# Designing a minibinder for a ribosomal L7/L12 domain protein

The target is a Sphingobacteriaceae protein containing a ribosomal protein L7/L12 C-terminal domain, and the sequence used here may be just one domain of it.

Target sequence: MKKIRFTGWKKGVNKIEFIQLLHHNAGISLKEAKQIKDRIVDGEIVEINAKKEAAEYIINQSSNCGFQGEMIEE

The site spans a helical surface and a neighbouring strand and loop, with several lysines among its hydrophobic and polar residues. An 81-residue minibinder faces it with helices 1 and 3.

Starting binder: PNFLANLSPEEQQHLFERLLPIFQRLSTRTLRRLLRASRRIAHRQVRSIARTALIIVLDDRRENAREAREAARGGHGRHHQ

Modelled complex:
Amino acid sequence: MKKIRFTGWKKGVNKIEFIQLLHHNAGISLKEAKQIKDRIVDGEIVEINAKKEAAEYIINQSSNCGFQGEMIEE
Amino acid sequence: PNFLANLSPEEQQHLFERLLPIFQRLSTRTLRRLLRASRRIAHRQVRSIARTALIIVLDDRRENAREAREAARGGHGRHHQ
């Protein structure tokens, strides 16, 4: 399992696409994915866990949605 | 066949993906009416997915409106003498 840290977002982006990305690829409920998006938009730093391959995909695709994510080594 | 049988994870994802673009084309007023009406959906999983999709779209519109107001405020007050 790898950890992804979401550190920011760009105004005017497709937030619904980001919710779908998390739901489909991080194995979390739609409700939880929506809550994660809400926290990021409100200015929180949010961390989630995902398998390595999924985390790489999520980070790449979240950038295309306007959400900044980075993989954290611990 | 059991018409109220639980949906598989794949069926739940498919339902969400079908509902979302439909709801994105509807007016905010219509979406609020659908949210109220969705309480009467008998199938628990269908009700949950439909309501979640409605809330996602409604919240997104509120957020986009807020962002638009912030952008317009930044362009206001161009001239002062």

All structures and binding changes here come from computation, and none is measured. Every substitution is in the binder, and each mutant is made from and compared with the reference, the best design up to that point.

## Helix 3 and the target's lysines

Problem: Binder Glu67, on helix 3, lies against target Trp9 and Lys11, hydrogen bonds to the Gly12 backbone and forms a salt bridge with Lys15. What does E67I do?

Solution: The mutant is a far poorer predicted binder, and the model cannot place it reliably. Isoleucine has neither a charge nor a hydrogen-bonding side chain, so it probably forfeits both polar links.

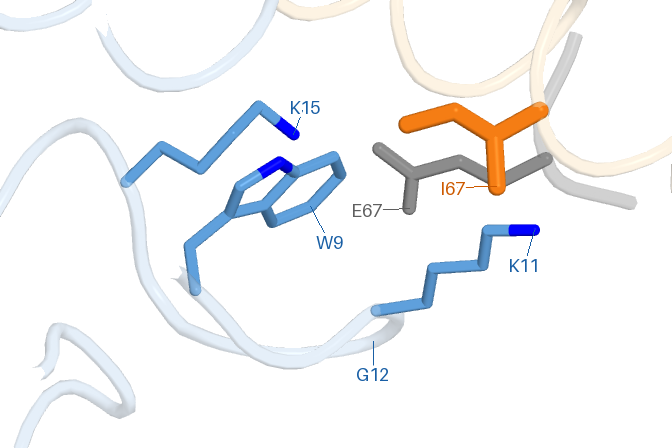
E67I beside target Trp9, Lys11, Gly12 and Lys15, with the old side chain gray, the new one orange and target residues blue. Only one of the repeated predictions is pictured each time, with dashes for its possible hydrogen bonds; the description keeps to bonds found in a majority of the models.

Problem: Earlier on helix 3, Asp59 rests against target Lys34 and pairs with its charge, but also sits near the like-charged Asp38. How does D59M fare?

Solution: The predicted effect is strongly negative, with no dependable binding mode. Methionine would relieve any repulsion from Asp38, but the salt bridge seems to be worth more.

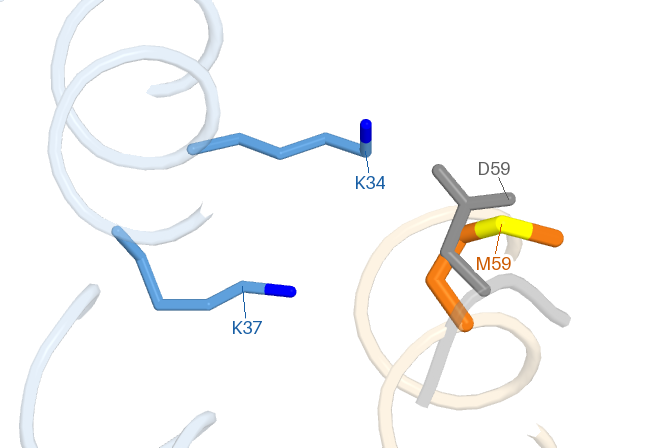
D59M with target Lys34 and Lys37.

Problem: On helix 1, Gln13 hydrogen bonds to target His23. What if Q13M accompanies D59M, at the position paired with target Lys34?

Solution: This is a much poorer predicted binder, and its placement is uncertain. D59M does as much alone, so we learn little about Met13.

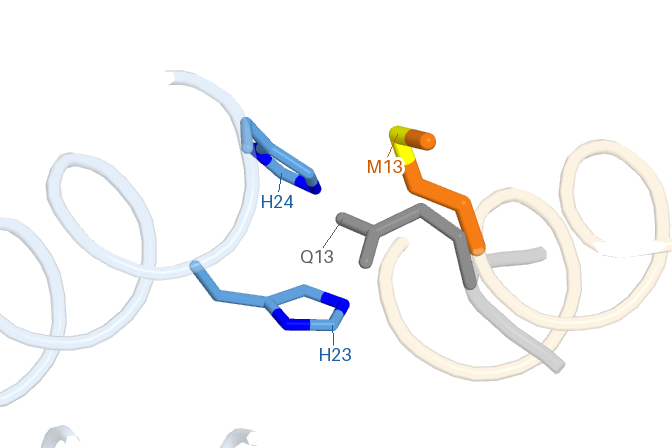
Q13M near target His23 and His24.

Problem: Ile56, on helix 3, nestles against target Ile16, Ile19 and Lys34, while Glu67 links to target Gly12 and Lys15. What comes of I56Y with E67W?

Solution: The predicted effect is large and negative, and no convincing complex emerges. Tyrosine may crowd the hydrophobic patch and tryptophan cannot form a salt bridge, but their contributions cannot be separated.

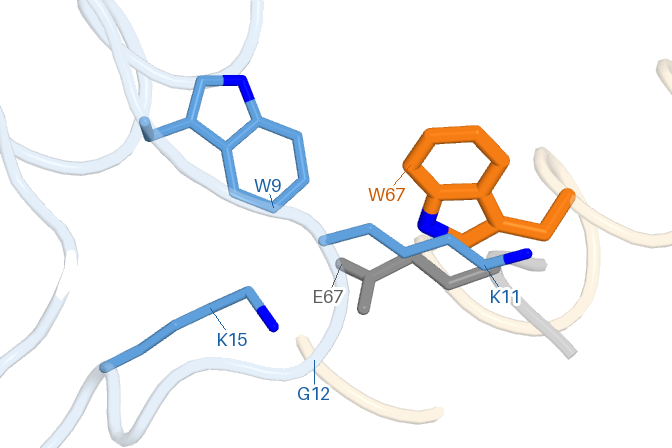
E67W beside target Trp9, Lys11, Gly12 and Lys15.

## Polar positions on both contact helices

Problem: Glu17, on helix 1, has no consistent partner on the target, whereas Asp59 pairs with target Lys34. What happens with E17Y and D59H?

Solution: The mutant is a poorer predicted binder. Tyr17 meets target Gln20, and His59 touches and hydrogen bonds to Lys34, but the binder shifts and its Gln13 loses the bond to target His23. A hydrogen bond may only partly replace the salt bridge, though either substitution could cause the shift.

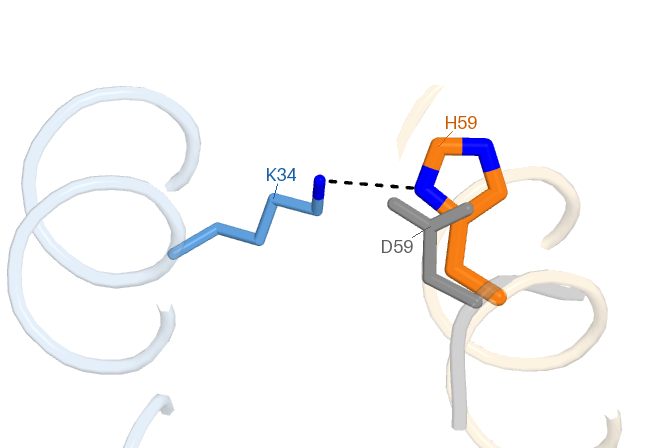
D59H with target Lys34.

Problem: Gln13 reaches target His23 with a hydrogen bond. What is the effect of Q13Y alone?

Solution: It makes a far poorer predicted binder, with no trustworthy docking. Tyrosine can hydrogen bond too, so its bulky, rigid ring is the likelier difficulty.

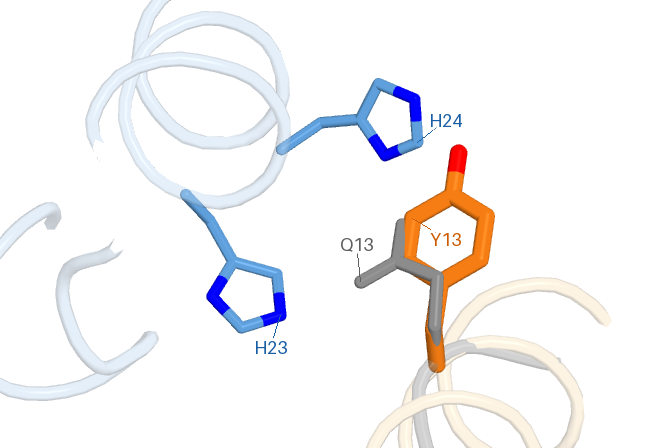
Q13Y near target His23 and His24, with the mutant laid onto the earlier design's pose.

Problem: Val57, on helix 3, only grazes target Ile16, while Glu67 engages target Trp9, Lys11, Gly12 and Lys15. How do V57Q and E67S fare together?

Solution: The predicted effect is sharply negative, and the arrangement of the two chains is unclear. Serine is polar, but probably too short to replace glutamate, and it is uncharged. The role of Gln57 remains unknown.

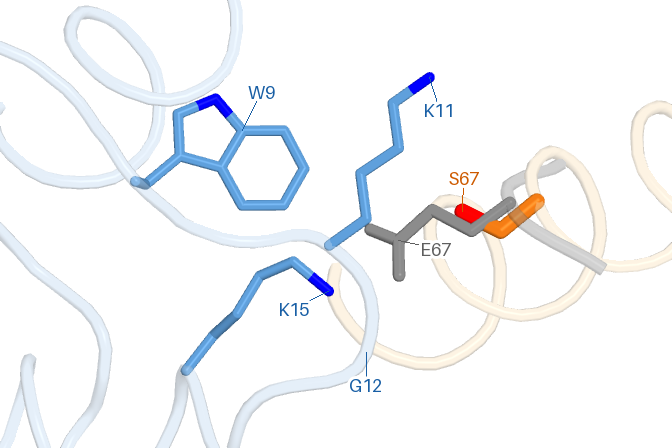
E67S, laid onto the earlier design's pose, beside target Trp9, Lys11, Gly12 and Lys15.

Problem: What does E67P do at this same position, where glutamate bonds to target Gly12 and Lys15?

Solution: The result is a much poorer predicted binder that finds no reliable fit. Proline lacks the carboxylate, like the other replacements here, and may also distort helix 3.

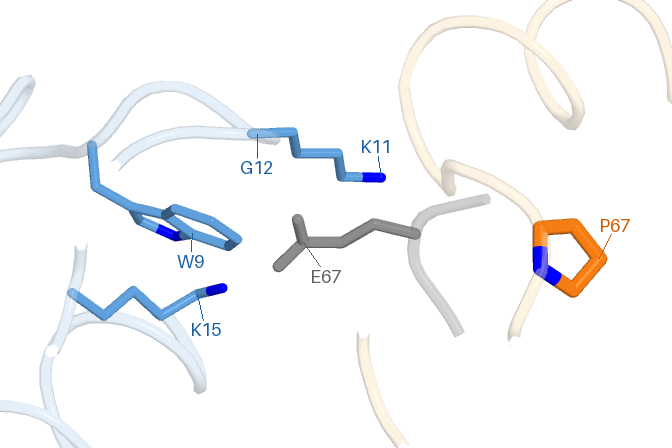
E67P, laid onto the earlier design's pose, with target Trp9, Lys11, Gly12 and Lys15.

Problem: Asp59 sits between an opposite charge, target Lys34, and a like one, target Asp38. What about D59Q?

Solution: The predicted effect is heavily negative, leaving no credible complex. Glutamine can hydrogen bond, which suggests that polarity is not enough and that the position needs aspartate's charge, and perhaps its compact size.

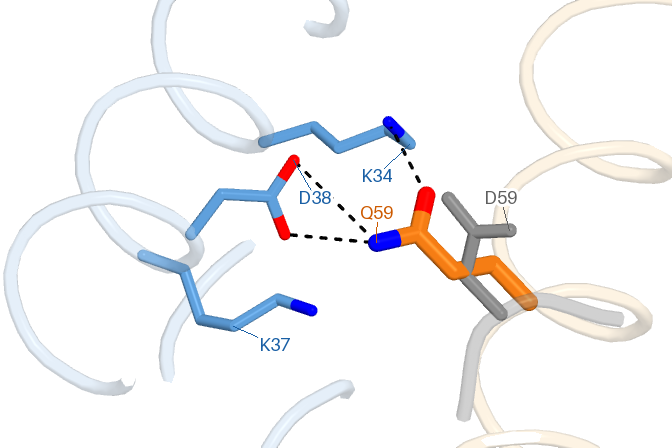
D59Q with target Lys34, Lys37 and Asp38.

## Along the face of helix 3

Problem: Next door, Asp60 lies against target Ile16 and has no salt bridge. What does D60N do?

Solution: The mutant is a better predicted binder and becomes the reference. Asn60 keeps the Ile16 contact and adds a hydrogen bond to the target's Lys15 backbone, although binder Glu63 loses its salt bridge to that lysine. A neutral amide of the same size plausibly suits a hydrophobic neighbour better than an unpaired charge does.

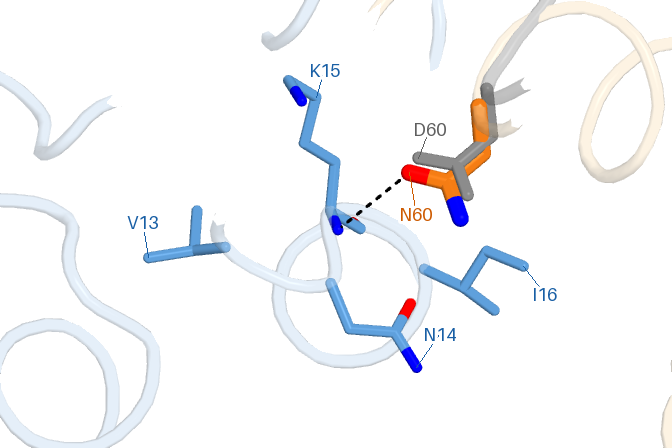
D60N among target Val13, Asn14, Lys15 and Ile16.

Problem: Glu63 now touches target Lys15 and forms a salt bridge with Lys37, close to Asp38. Glu67 still bonds to target Gly12 and Lys15. What follows from E63F with E67R?

Solution: The pair has a large negative predicted effect, and the binder's position is unresolved. Two acids disappear and a positive charge arrives among lysines, a likely mismatch. Phe63 cannot be judged separately.

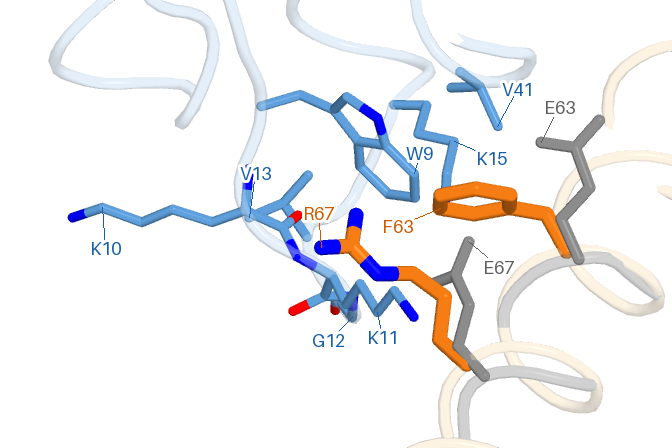
E63F and E67R, laid onto the earlier design's pose, near target Trp9, Lys11, Lys15 and Val41.

Problem: Asp59 pairs with target Lys34, while Gln81, at the end of the binder's tail, makes no lasting contact. How does D59W with Q81N compare?

Solution: It is a far poorer predicted binder, without a dependable pose. The other results at position 59 point to the lost aspartate as the cause, though this mutant does not isolate it.

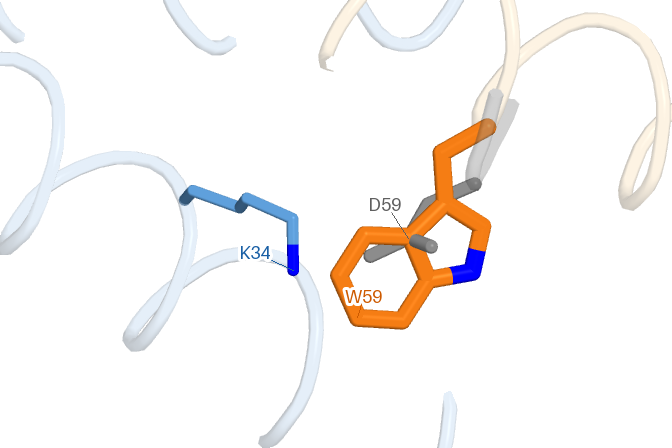
D59W with target Lys34.

Problem: Thr52, on helix 3, touches target Leu30, and Asn64 hydrogen bonds to target Lys15. What do T52L and N64M bring?

Solution: The predicted effect is positive, and both join Asn60 in the new reference. Leu52 contacts target Leu30 and Lys31, while Met64 settles against target Val13 and Asn14. Binder Asn60 now touches and hydrogen bonds to Asn14, and Glu63 regains its salt bridge to Lys15. Meanwhile, binder Ile55 loses contact with target Lys34, and Glu70 its salt bridge to target Lys11. Broader hydrophobic contact may explain the gain, but neither substitution can take sole credit.

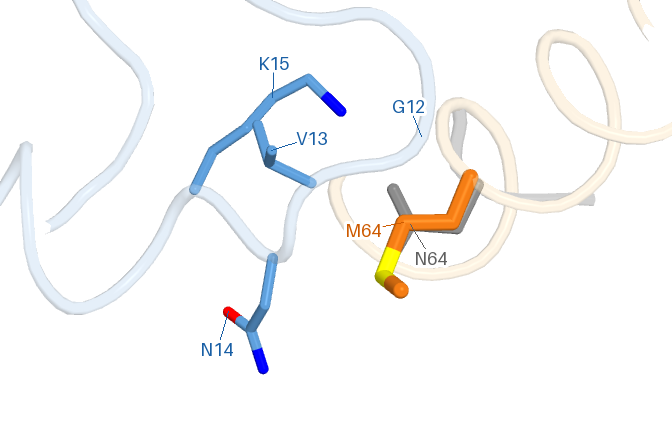
N64M beside target Gly12, Val13, Asn14 and Lys15.

## Around the rim of the interface

Problem: In this reference, Glu17 on helix 1 hydrogen bonds to target His24. What does E17D change?

Solution: The predicted effect is neutral, so the reference stays. The shorter Asp17 only brushes target Gln20 and His24, suggesting that the hydrogen bond contributes little.

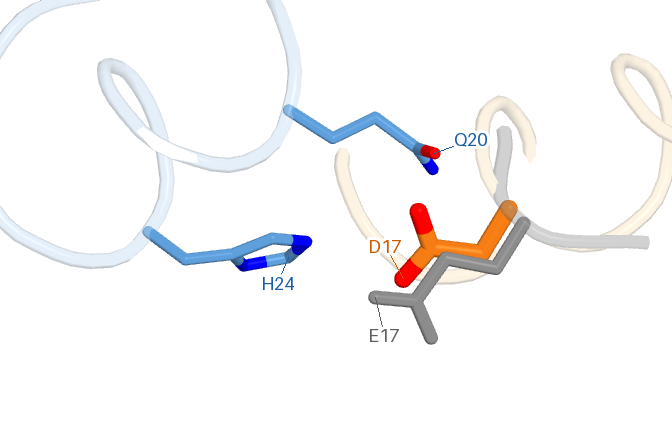
E17D near target Gln20 and His24.

Problem: Glu67 lies against target Trp9, Lys11 and Gly12, retaining its backbone hydrogen bond and its salt bridge to Lys15. What about E67K?

Solution: This mutant is a much poorer predicted binder, and the model cannot settle on a complex. Lysine probably repels the target's lysines, although the uncharged replacements suggest that losing the carboxylate is damaging enough.

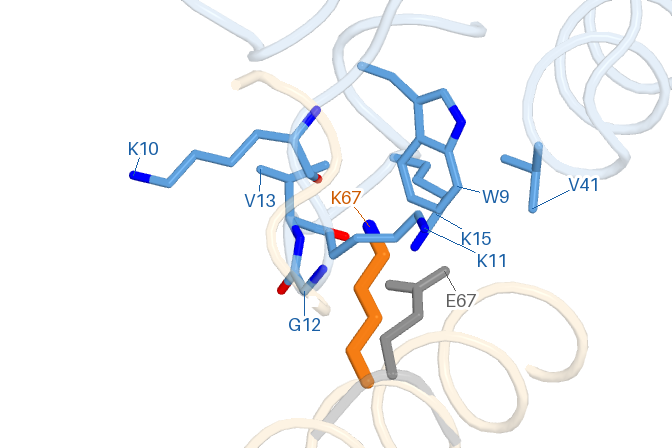
E67K, laid onto the earlier design's pose, near target Trp9, Lys10, Lys11, Gly12 and Lys15.

Problem: Gln13 now directs its hydrogen bond to target His24. How does Q13T fare?

Solution: It yields a better predicted binder, and Thr13 is carried into the reference. Threonine hydrogen bonds to target His23 instead. A small polar side chain may fit here with less loss of flexibility than glutamine and less crowding than tyrosine, though the contacts alone do not explain the gain.

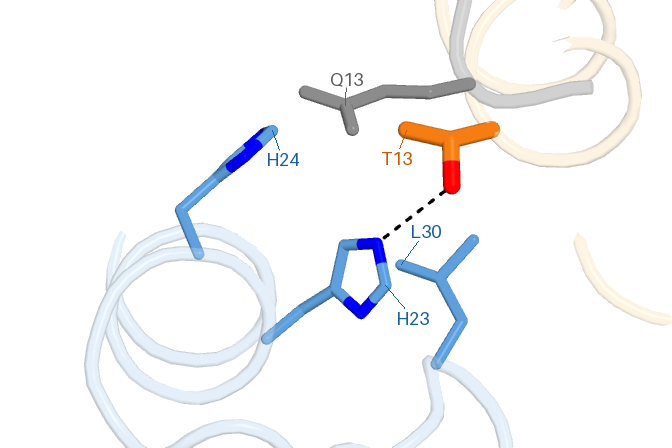
Q13T with target His23, His24 and Leu30.

Problem: In the binder's tail, Arg78 has no regular contact and Gln81 just skims target Gln68. What do R78L and Q81E do?

Solution: The predicted effect is negligible, and neither substitution is kept. Neither new residue engages the target consistently, so these positions appear to matter little.

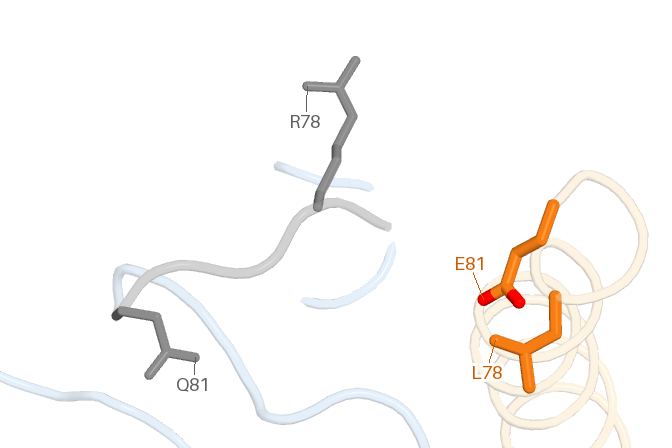
R78L and Q81E, with the old binder laid onto the new pose and no target residue close enough to draw.

## The resulting design

The best design carries Q13T, T52L, D60N and N64M. It is a far better predicted binder than the start, and its interface is modelled with confidence.

Final binder: PNFLANLSPEEQTHLFERLLPIFQRLSTRTLRRLLRASRRIAHRQVRSIARLALIIVLDNRREMAREAREAARGGHGRHHQ

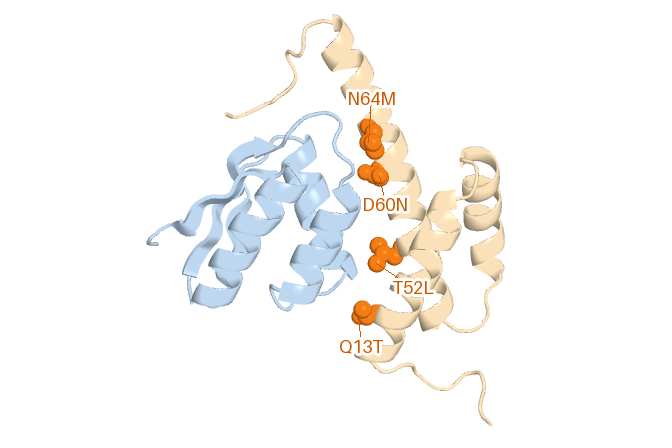
The final complex, with the target pale blue, the binder pale orange and the side chains that differ from the start as orange spheres.

## What this target wants

The predictions favor acids facing the target's lysines. Binder Asp59 pairs with Lys34, and Glu67 pairs with Lys15 while bonding to the Gly12 backbone. Every mutant replacing either is a poorer predicted binder. Glu63 bridges target Lys15 and Lys37, though it is never tested alone.

They also favor a hydrophobic stripe along helix 3: Leu52 at target Leu30 and Lys31, Ile56 at Ile16, Ile19 and Lys34, and Met64 at Val13 and Asn14, with the evidence for Leu52 and Met64 coming only as a pair. Within that stripe, position 60 prefers neutral asparagine, which bonds to target Asn14 and the Lys15 backbone.

On helix 1, small polar Thr13 suits target His23, while binder Phe16, Leu20 and Gln24, all untested, cover target Leu30, Gln20 and Ile16. Position 17 accepts either acid, and the tail seems to offer little. The predictions argue against a bulky ring at position 13, against giving up the acid at 59 or 67, and against placing a positive charge among the lysines around position 67.